Interviewer: The target is a FliH/SctL family protein from Paraclostridium, possibly a single domain of it: MGLRNGYEDGYKESYEDNIEKAKRESEEIINKASNILLQSNEQFTDFLKDSKKDIISLSISIAEKVLKEKFKDIDSMNNILEATIKEYEIKENFVIRTNAIHIEKINEQLNELKSQQLIKGESFILADDFIEPGNAIIETNKGRLIVGVDCVLEKVKEELL

The starting design is a 63-residue minibinder: SASIADAIAAIRFLLRFVEDDEEDDDDGGGSSSSSRRRELIDELRILLSALESIQESESSSSQ

Here is the predicted structure of the unmutated complex.
């Protein structure tokens, strides 16, 4: 009775132990697979972020190179200056110092802005060959404001990188 | 060497990323962060307009 039951009870306990082991091993495999999927997704997300930063940096470099080459003949300095005057609400007298190549187009812009009554004070332009093409300095009673293509692209780097 | 068309494409690409981030900022909502981003979008559009104007001028001269 006890001895024969001991043999069959031993076999039955071993069988149940093996089933519980199999369940635990199965659960461990499922948990490991879940962790691998989570880790793989994190690695993929990190790769996409790094690739995005690389593409943005390349795009900025392309823009910098072309803008530095092309801004010798620039109408676009006028648009940057207009946006800057509006943003800072420059209503007092001011002087714009910039490269000589920009003088004619900036004069045309200032005359147009005056006709639209967007400039209230006196405005003057001075050529300054120490200032690289595509850049300008706006001087007022209250101080200096540096503007240009390089400023915009630095803002892009700060915002996206 | 990069062309003016490459720079136009690069700036259009950068605008898409700056504009996408604008939607995400509505929840956290410091108005100064949204204001900086809108200014940057305007500045990039100004640069884009300038490059497109130069491109049109060069195309007209070539043809």

Where do they meet?

Designer: On a largely hydrophobic, helical face of the target. The binder's first helix lies along target residues K52 to V66, and its second reaches target L67, K70, F71 and the stretch from V152 to E159. All structures and effects here are computed predictions, with no experiment behind them.

Interviewer: With the starting design as the reference, what does L14→K in the first helix do?

Designer: It gives a large predicted loss. Binder L14 nestles among target I56, S59, I60 and V156, whereas the lysine design has no reliable placement. Burying a charge in that greasy patch is probably too costly.

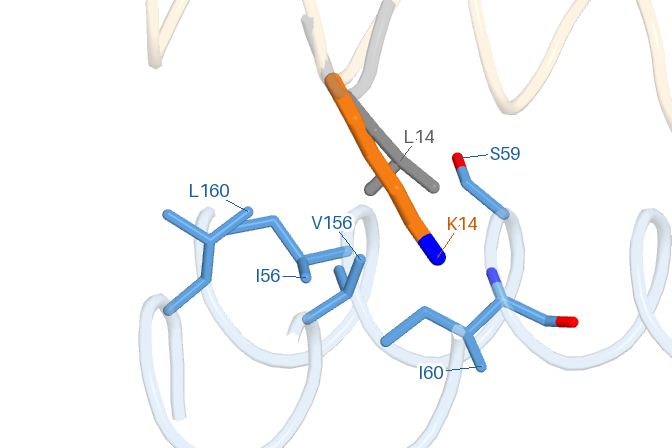
L14→K overlaid on the reference pose near I56, S59, I60 and V156, with the old side chain gray, the new one orange and target residues blue. Only one of the repeated predictions is pictured each time, with dashes for its possible hydrogen bonds; the text follows the consensus of the predictions, so the two can differ.

Interviewer: And F17→Y, one turn along?

Designer: Predicted binding is weaker. Binder F17 rests against target K52, I56 and L160. Tyrosine adds only a hydroxyl, which may be hard to accommodate there, but the modelled complex is too uncertain to say.

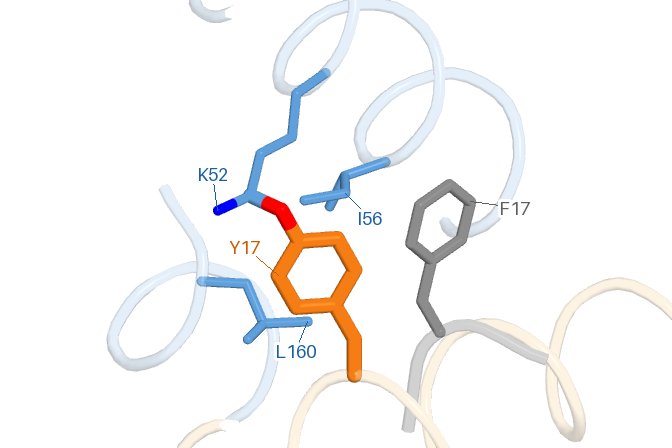
F17→Y beside target K52, I56 and L160.

Interviewer: What about A7→V/E39→V/I54→V/E58→D, across both helices?

Designer: That design scores below the reference. Binder A7 touches target V66 and E58 pairs with target K70, while the other two have no steady partner. Valine could crowd position 7, or the shorter aspartate could miss the lysine. With no dependable pose, neither can be singled out.

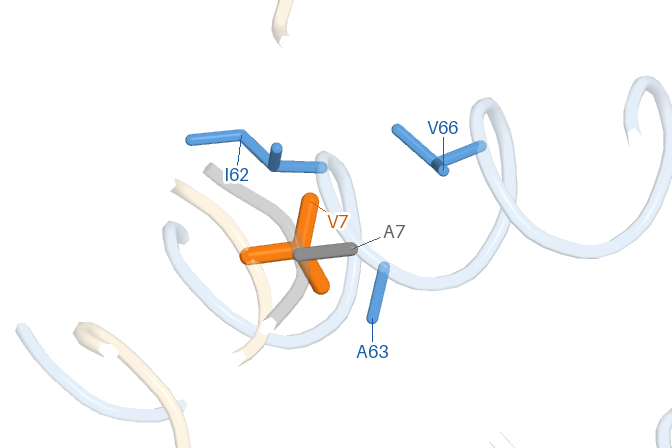
A7→V near target I62, A63 and V66.

Interviewer: How does I11→R in the first helix fare?

Designer: It is a much poorer predicted binder. Binder I11 sits against target A63, and with arginine the docking becomes uncertain. A long, charged side chain likely has neither room nor a partner there.

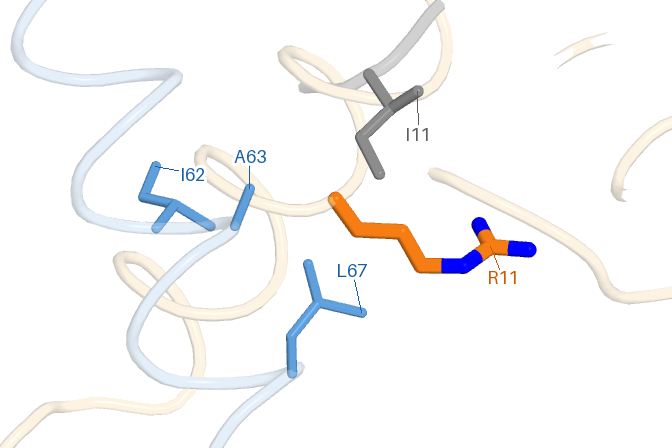
I11→R overlaid on the reference pose near target I62, A63 and L67.

Interviewer: And L47→H in the second helix?

Designer: It is predicted to impair binding. Binder L47 lies against target F71 and V152. The histidine design finds no settled position, perhaps because a polar ring suits those nonpolar neighbours badly.

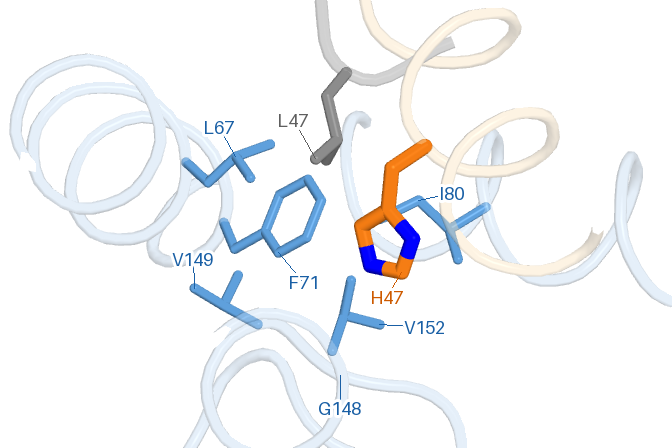
L47→H among target L67, F71, I80 and V152.

Interviewer: What happens with D21→Y/E43→R/L44→E/I46→E?

Designer: A predicted loss, with no trustworthy pose. Removing binder D21 should ease repulsion from target E159. However, R43 replaces a salt bridge to target K155 with a like charge, and E44 puts an acid where leucine meets target V152 and V156. Either might hurt, as might changing I46, though it has no steady contact. The starting design remains the reference.

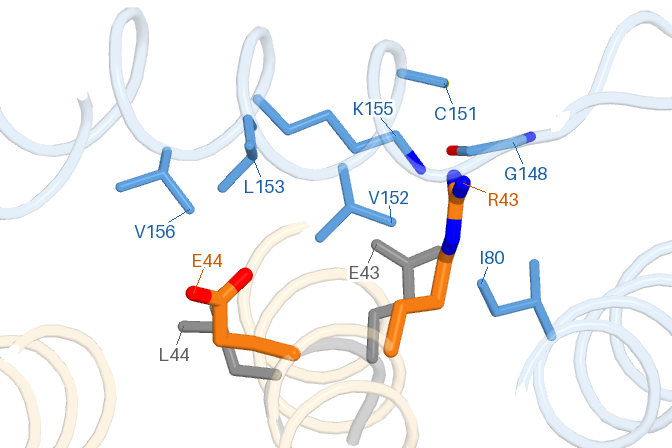
L44→E and E43→R overlaid on the reference pose near target V152, K155 and V156.

Interviewer: What about E43→L alone?

Designer: Predicted binding is stronger, and this becomes the reference. Leucine gives up the salt bridge but still touches target V152 and lies along K155, suggesting that nonpolar contact is worth more here than the charge pair. Elsewhere, binder L40 reaches target L160, I46 reaches A83, and S49 hydrogen-bonds to N79. Binder L14, V18 and R37 lose touch with target V156, L160 and E159, respectively.

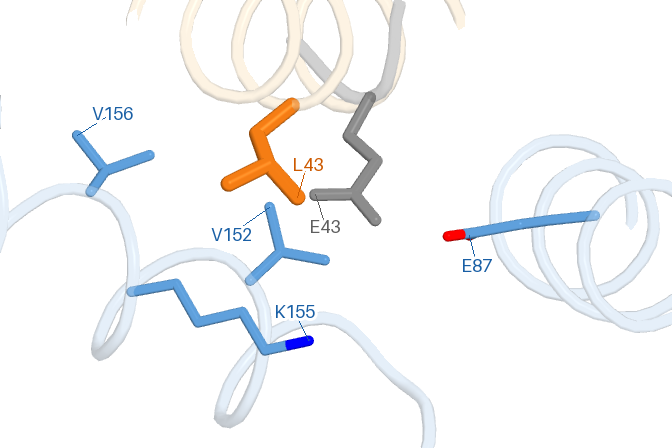
E43→L beside target V152, K155 and V156.

Interviewer: And its neighbour, D42→S?

Designer: That brings a predicted gain and is carried forward. The aspartate has no steady partner, while serine hydrogen-bonds to target E87 and touches Y88. Binder R45 also forms a salt bridge with E87, and I46 meets target T84, although a few contacts go, including the hydrogen bond to N79. Removing a negative charge plausibly lets this helix approach E87.

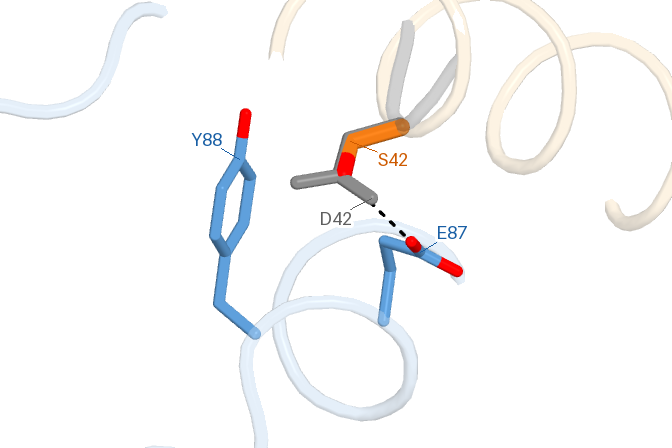
D42→S near target E87 and Y88, with the earlier binder overlaid on the new pose.

Interviewer: What comes of S3→F/I11→F/F13→M/E39→D?

Designer: It scores far below the reference and has no reliable docking. In the reference, binder S3 grazes target V66, I11 meets A63, F13 meets I55, and E39 now pairs with K155. A bulky ring at 11 could clash, but the mutations' effects cannot be separated.

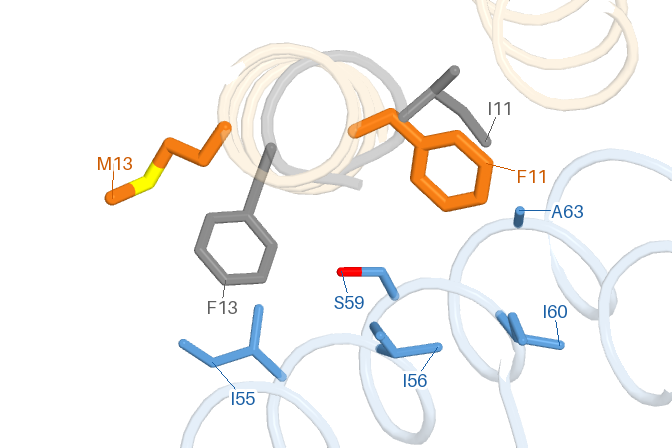
I11→F and F13→M near target I55, S59 and A63.

Interviewer: And A2→P/I4→T/S34→A/A50→V?

Designer: This is a better predicted binder and the new reference. In the opening loop, binder A2 only brushes target I62 and V66, whereas proline rests on both and on K65. T4 trades nonpolar contact with target K70 for a hydrogen bond. V50 keeps alanine's partners, target F71 and I80, and may fill the space better. Position 34 stays off the interface. The credit belongs to the set.

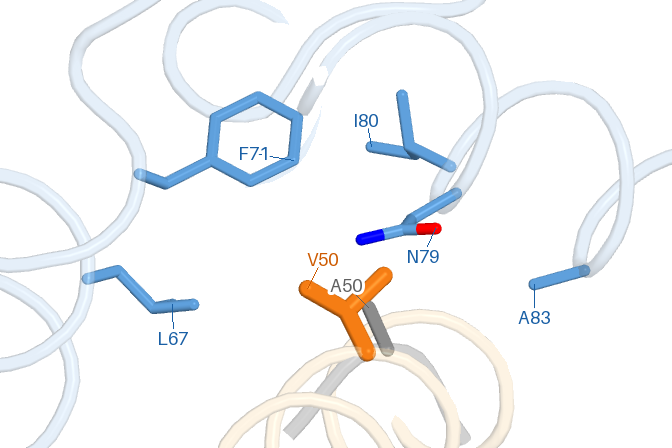
A50→V among target L67, F71 and I80.

Interviewer: What does L40→I do in the second helix?

Designer: Predicted binding is about unchanged, so leucine stays. Both side chains touch target E159 and L160, and isoleucine exchanges V156 for K155. Binder V18 gains contact with L160 as F17 loses it. Either hydrophobic shape seems to fit.

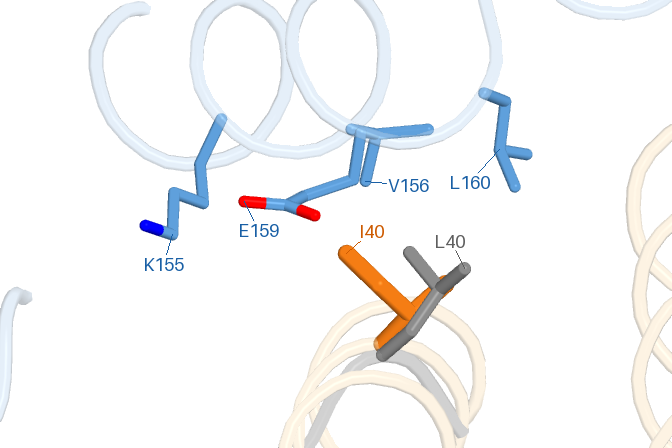
L40→I beside target K155, V156, E159 and L160.

Interviewer: And A10→T in the first helix?

Designer: Predicted binding is much weaker. Binder A10 touches target S59 and I62, but threonine keeps only S59, and binder E58 loses its nonpolar contact with target K70. Threonine branches right beside the backbone, which may be awkward in a closely fitted helix. The contacts alone do not explain so large a drop.

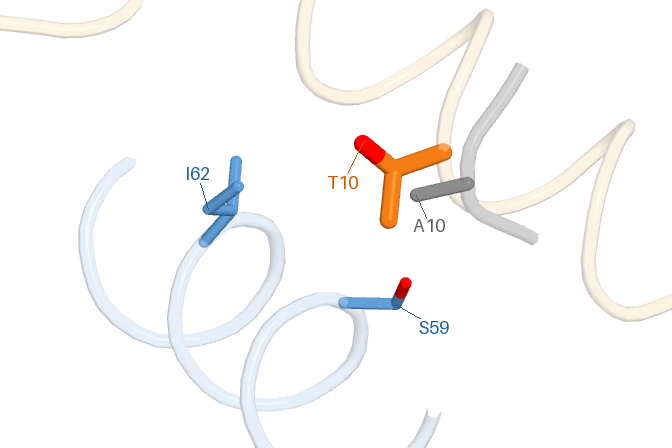
A10→T next to target S59 and I62.

Interviewer: How about P2→M/T4→M/S42→W/I54→Q?

Designer: A large predicted loss. It removes the proline lying on target I62, K65 and V66, the hydrogen bonds from binder T4 to target K70 and from S42 to E87, and the isoleucine now resting against K70. The resulting pose is too doubtful to show which matters most.

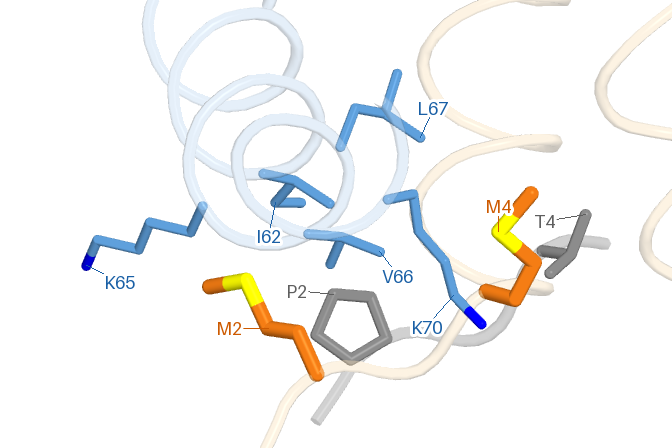
P2→M and T4→M near target I62, K65, V66 and K70.

Interviewer: And T4→W/I11→L/V50→E/I54→E?

Designer: It is predicted to impair binding severely, leaving no convincing pose. Glutamate at binder position 50 would face hydrophobic target F71 and I80, a plausible penalty. But both positions 4 and 54 also change against target K70, as does position 11 against A63, so the cause stays open.

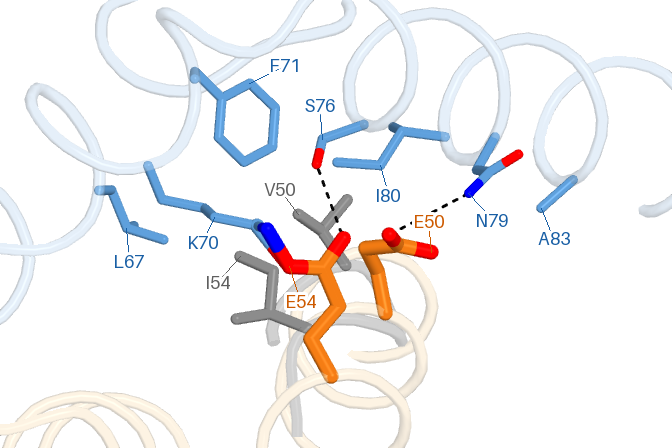
V50→E and I54→E near target K70, F71 and I80.

Interviewer: Back at position 10, what about A10→E?

Designer: It scores level with the reference and is not kept. Glutamate preserves alanine's contacts with target S59 and I62 and adds a hydrogen bond to S59, while binder L43 reaches target V156. Size alone therefore seems not to be threonine's problem. Glutamate is unbranched near the backbone and can probably steer its charge toward solvent.

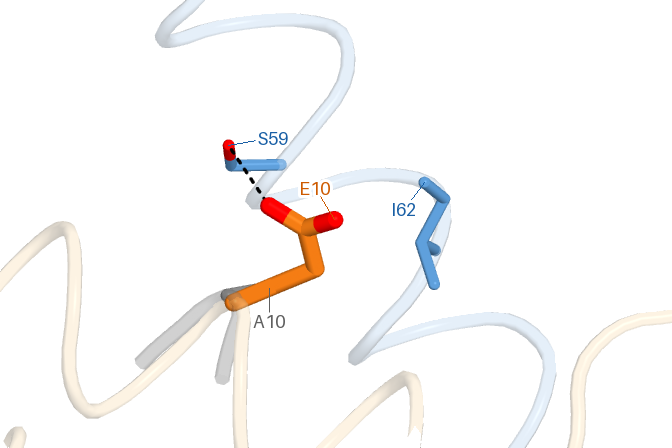
A10→E next to target S59 and I62.

Interviewer: And F13→D, one turn along?

Designer: There is no appreciable predicted change, so phenylalanine stays. Aspartate loses the ring's contact with target I55, while binder S53 picks up target N79. The I55 contact appears dispensable, so a hydrophobic residue that touches the target is not necessarily an anchor.

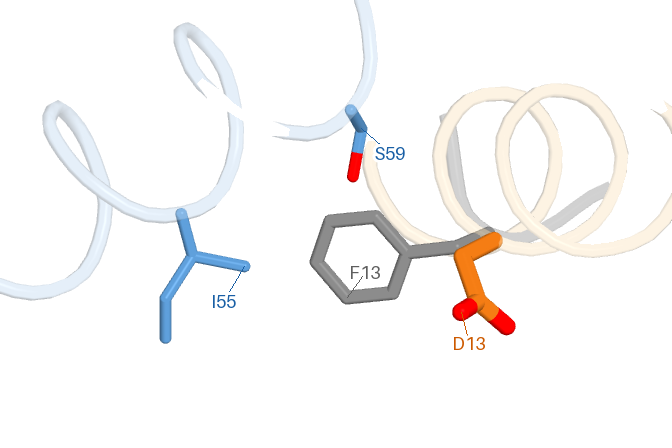
F13→D near target I55 and S59.

Interviewer: Which design is best overall?

Designer: The one carrying A2→P/I4→T/S34→A/D42→S/E43→L/A50→V. It scores far above the start, and its interface is predicted with confidence: SPSTADAIAAIRFLLRFVEDDEEDDDDGGGSSSASRRRELISLLRILLSVLESIQESESSSSQ

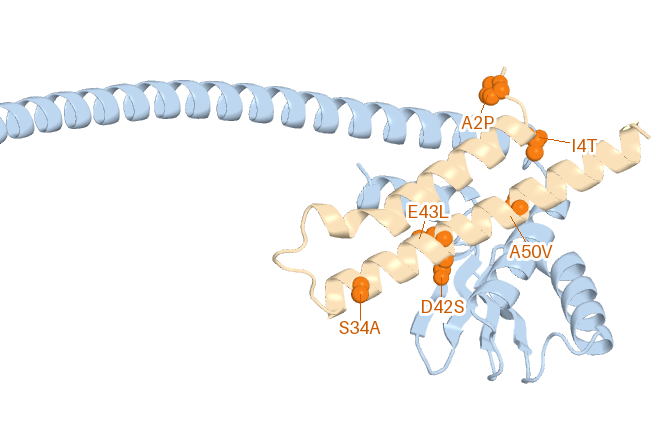
The final complex, with the target pale blue, the binder pale orange and side chains that differ from the start as orange spheres.

Interviewer: What does this target want from a binder?

Designer: The predictions favor a hydrophobic core spanning both binder helices. On the first, I11 meets target A63, L14 meets I56 and I60, and F17 meets I56 and L160. On the second, leucines at 43, 44 and 47 cover target V152 and V156, and position 40 takes leucine or isoleucine. Binder I46 and V50 extend the patch over target I80, and L51 covers L67.

Around that core, they favor a small, uncharged hydrogen-bonding residue at binder position 42, facing target E87 alongside R45. Binder R36 pairs with target E159, and E58 with K70, though neither is tested alone. P2, T4 and V50 are supported only as part of a group.

They disfavor positive charges at binder positions 11 and 14, tyrosine at 17, histidine at 47 and threonine at 10. Acids are tolerated at 10 and 13, but with no predicted gain.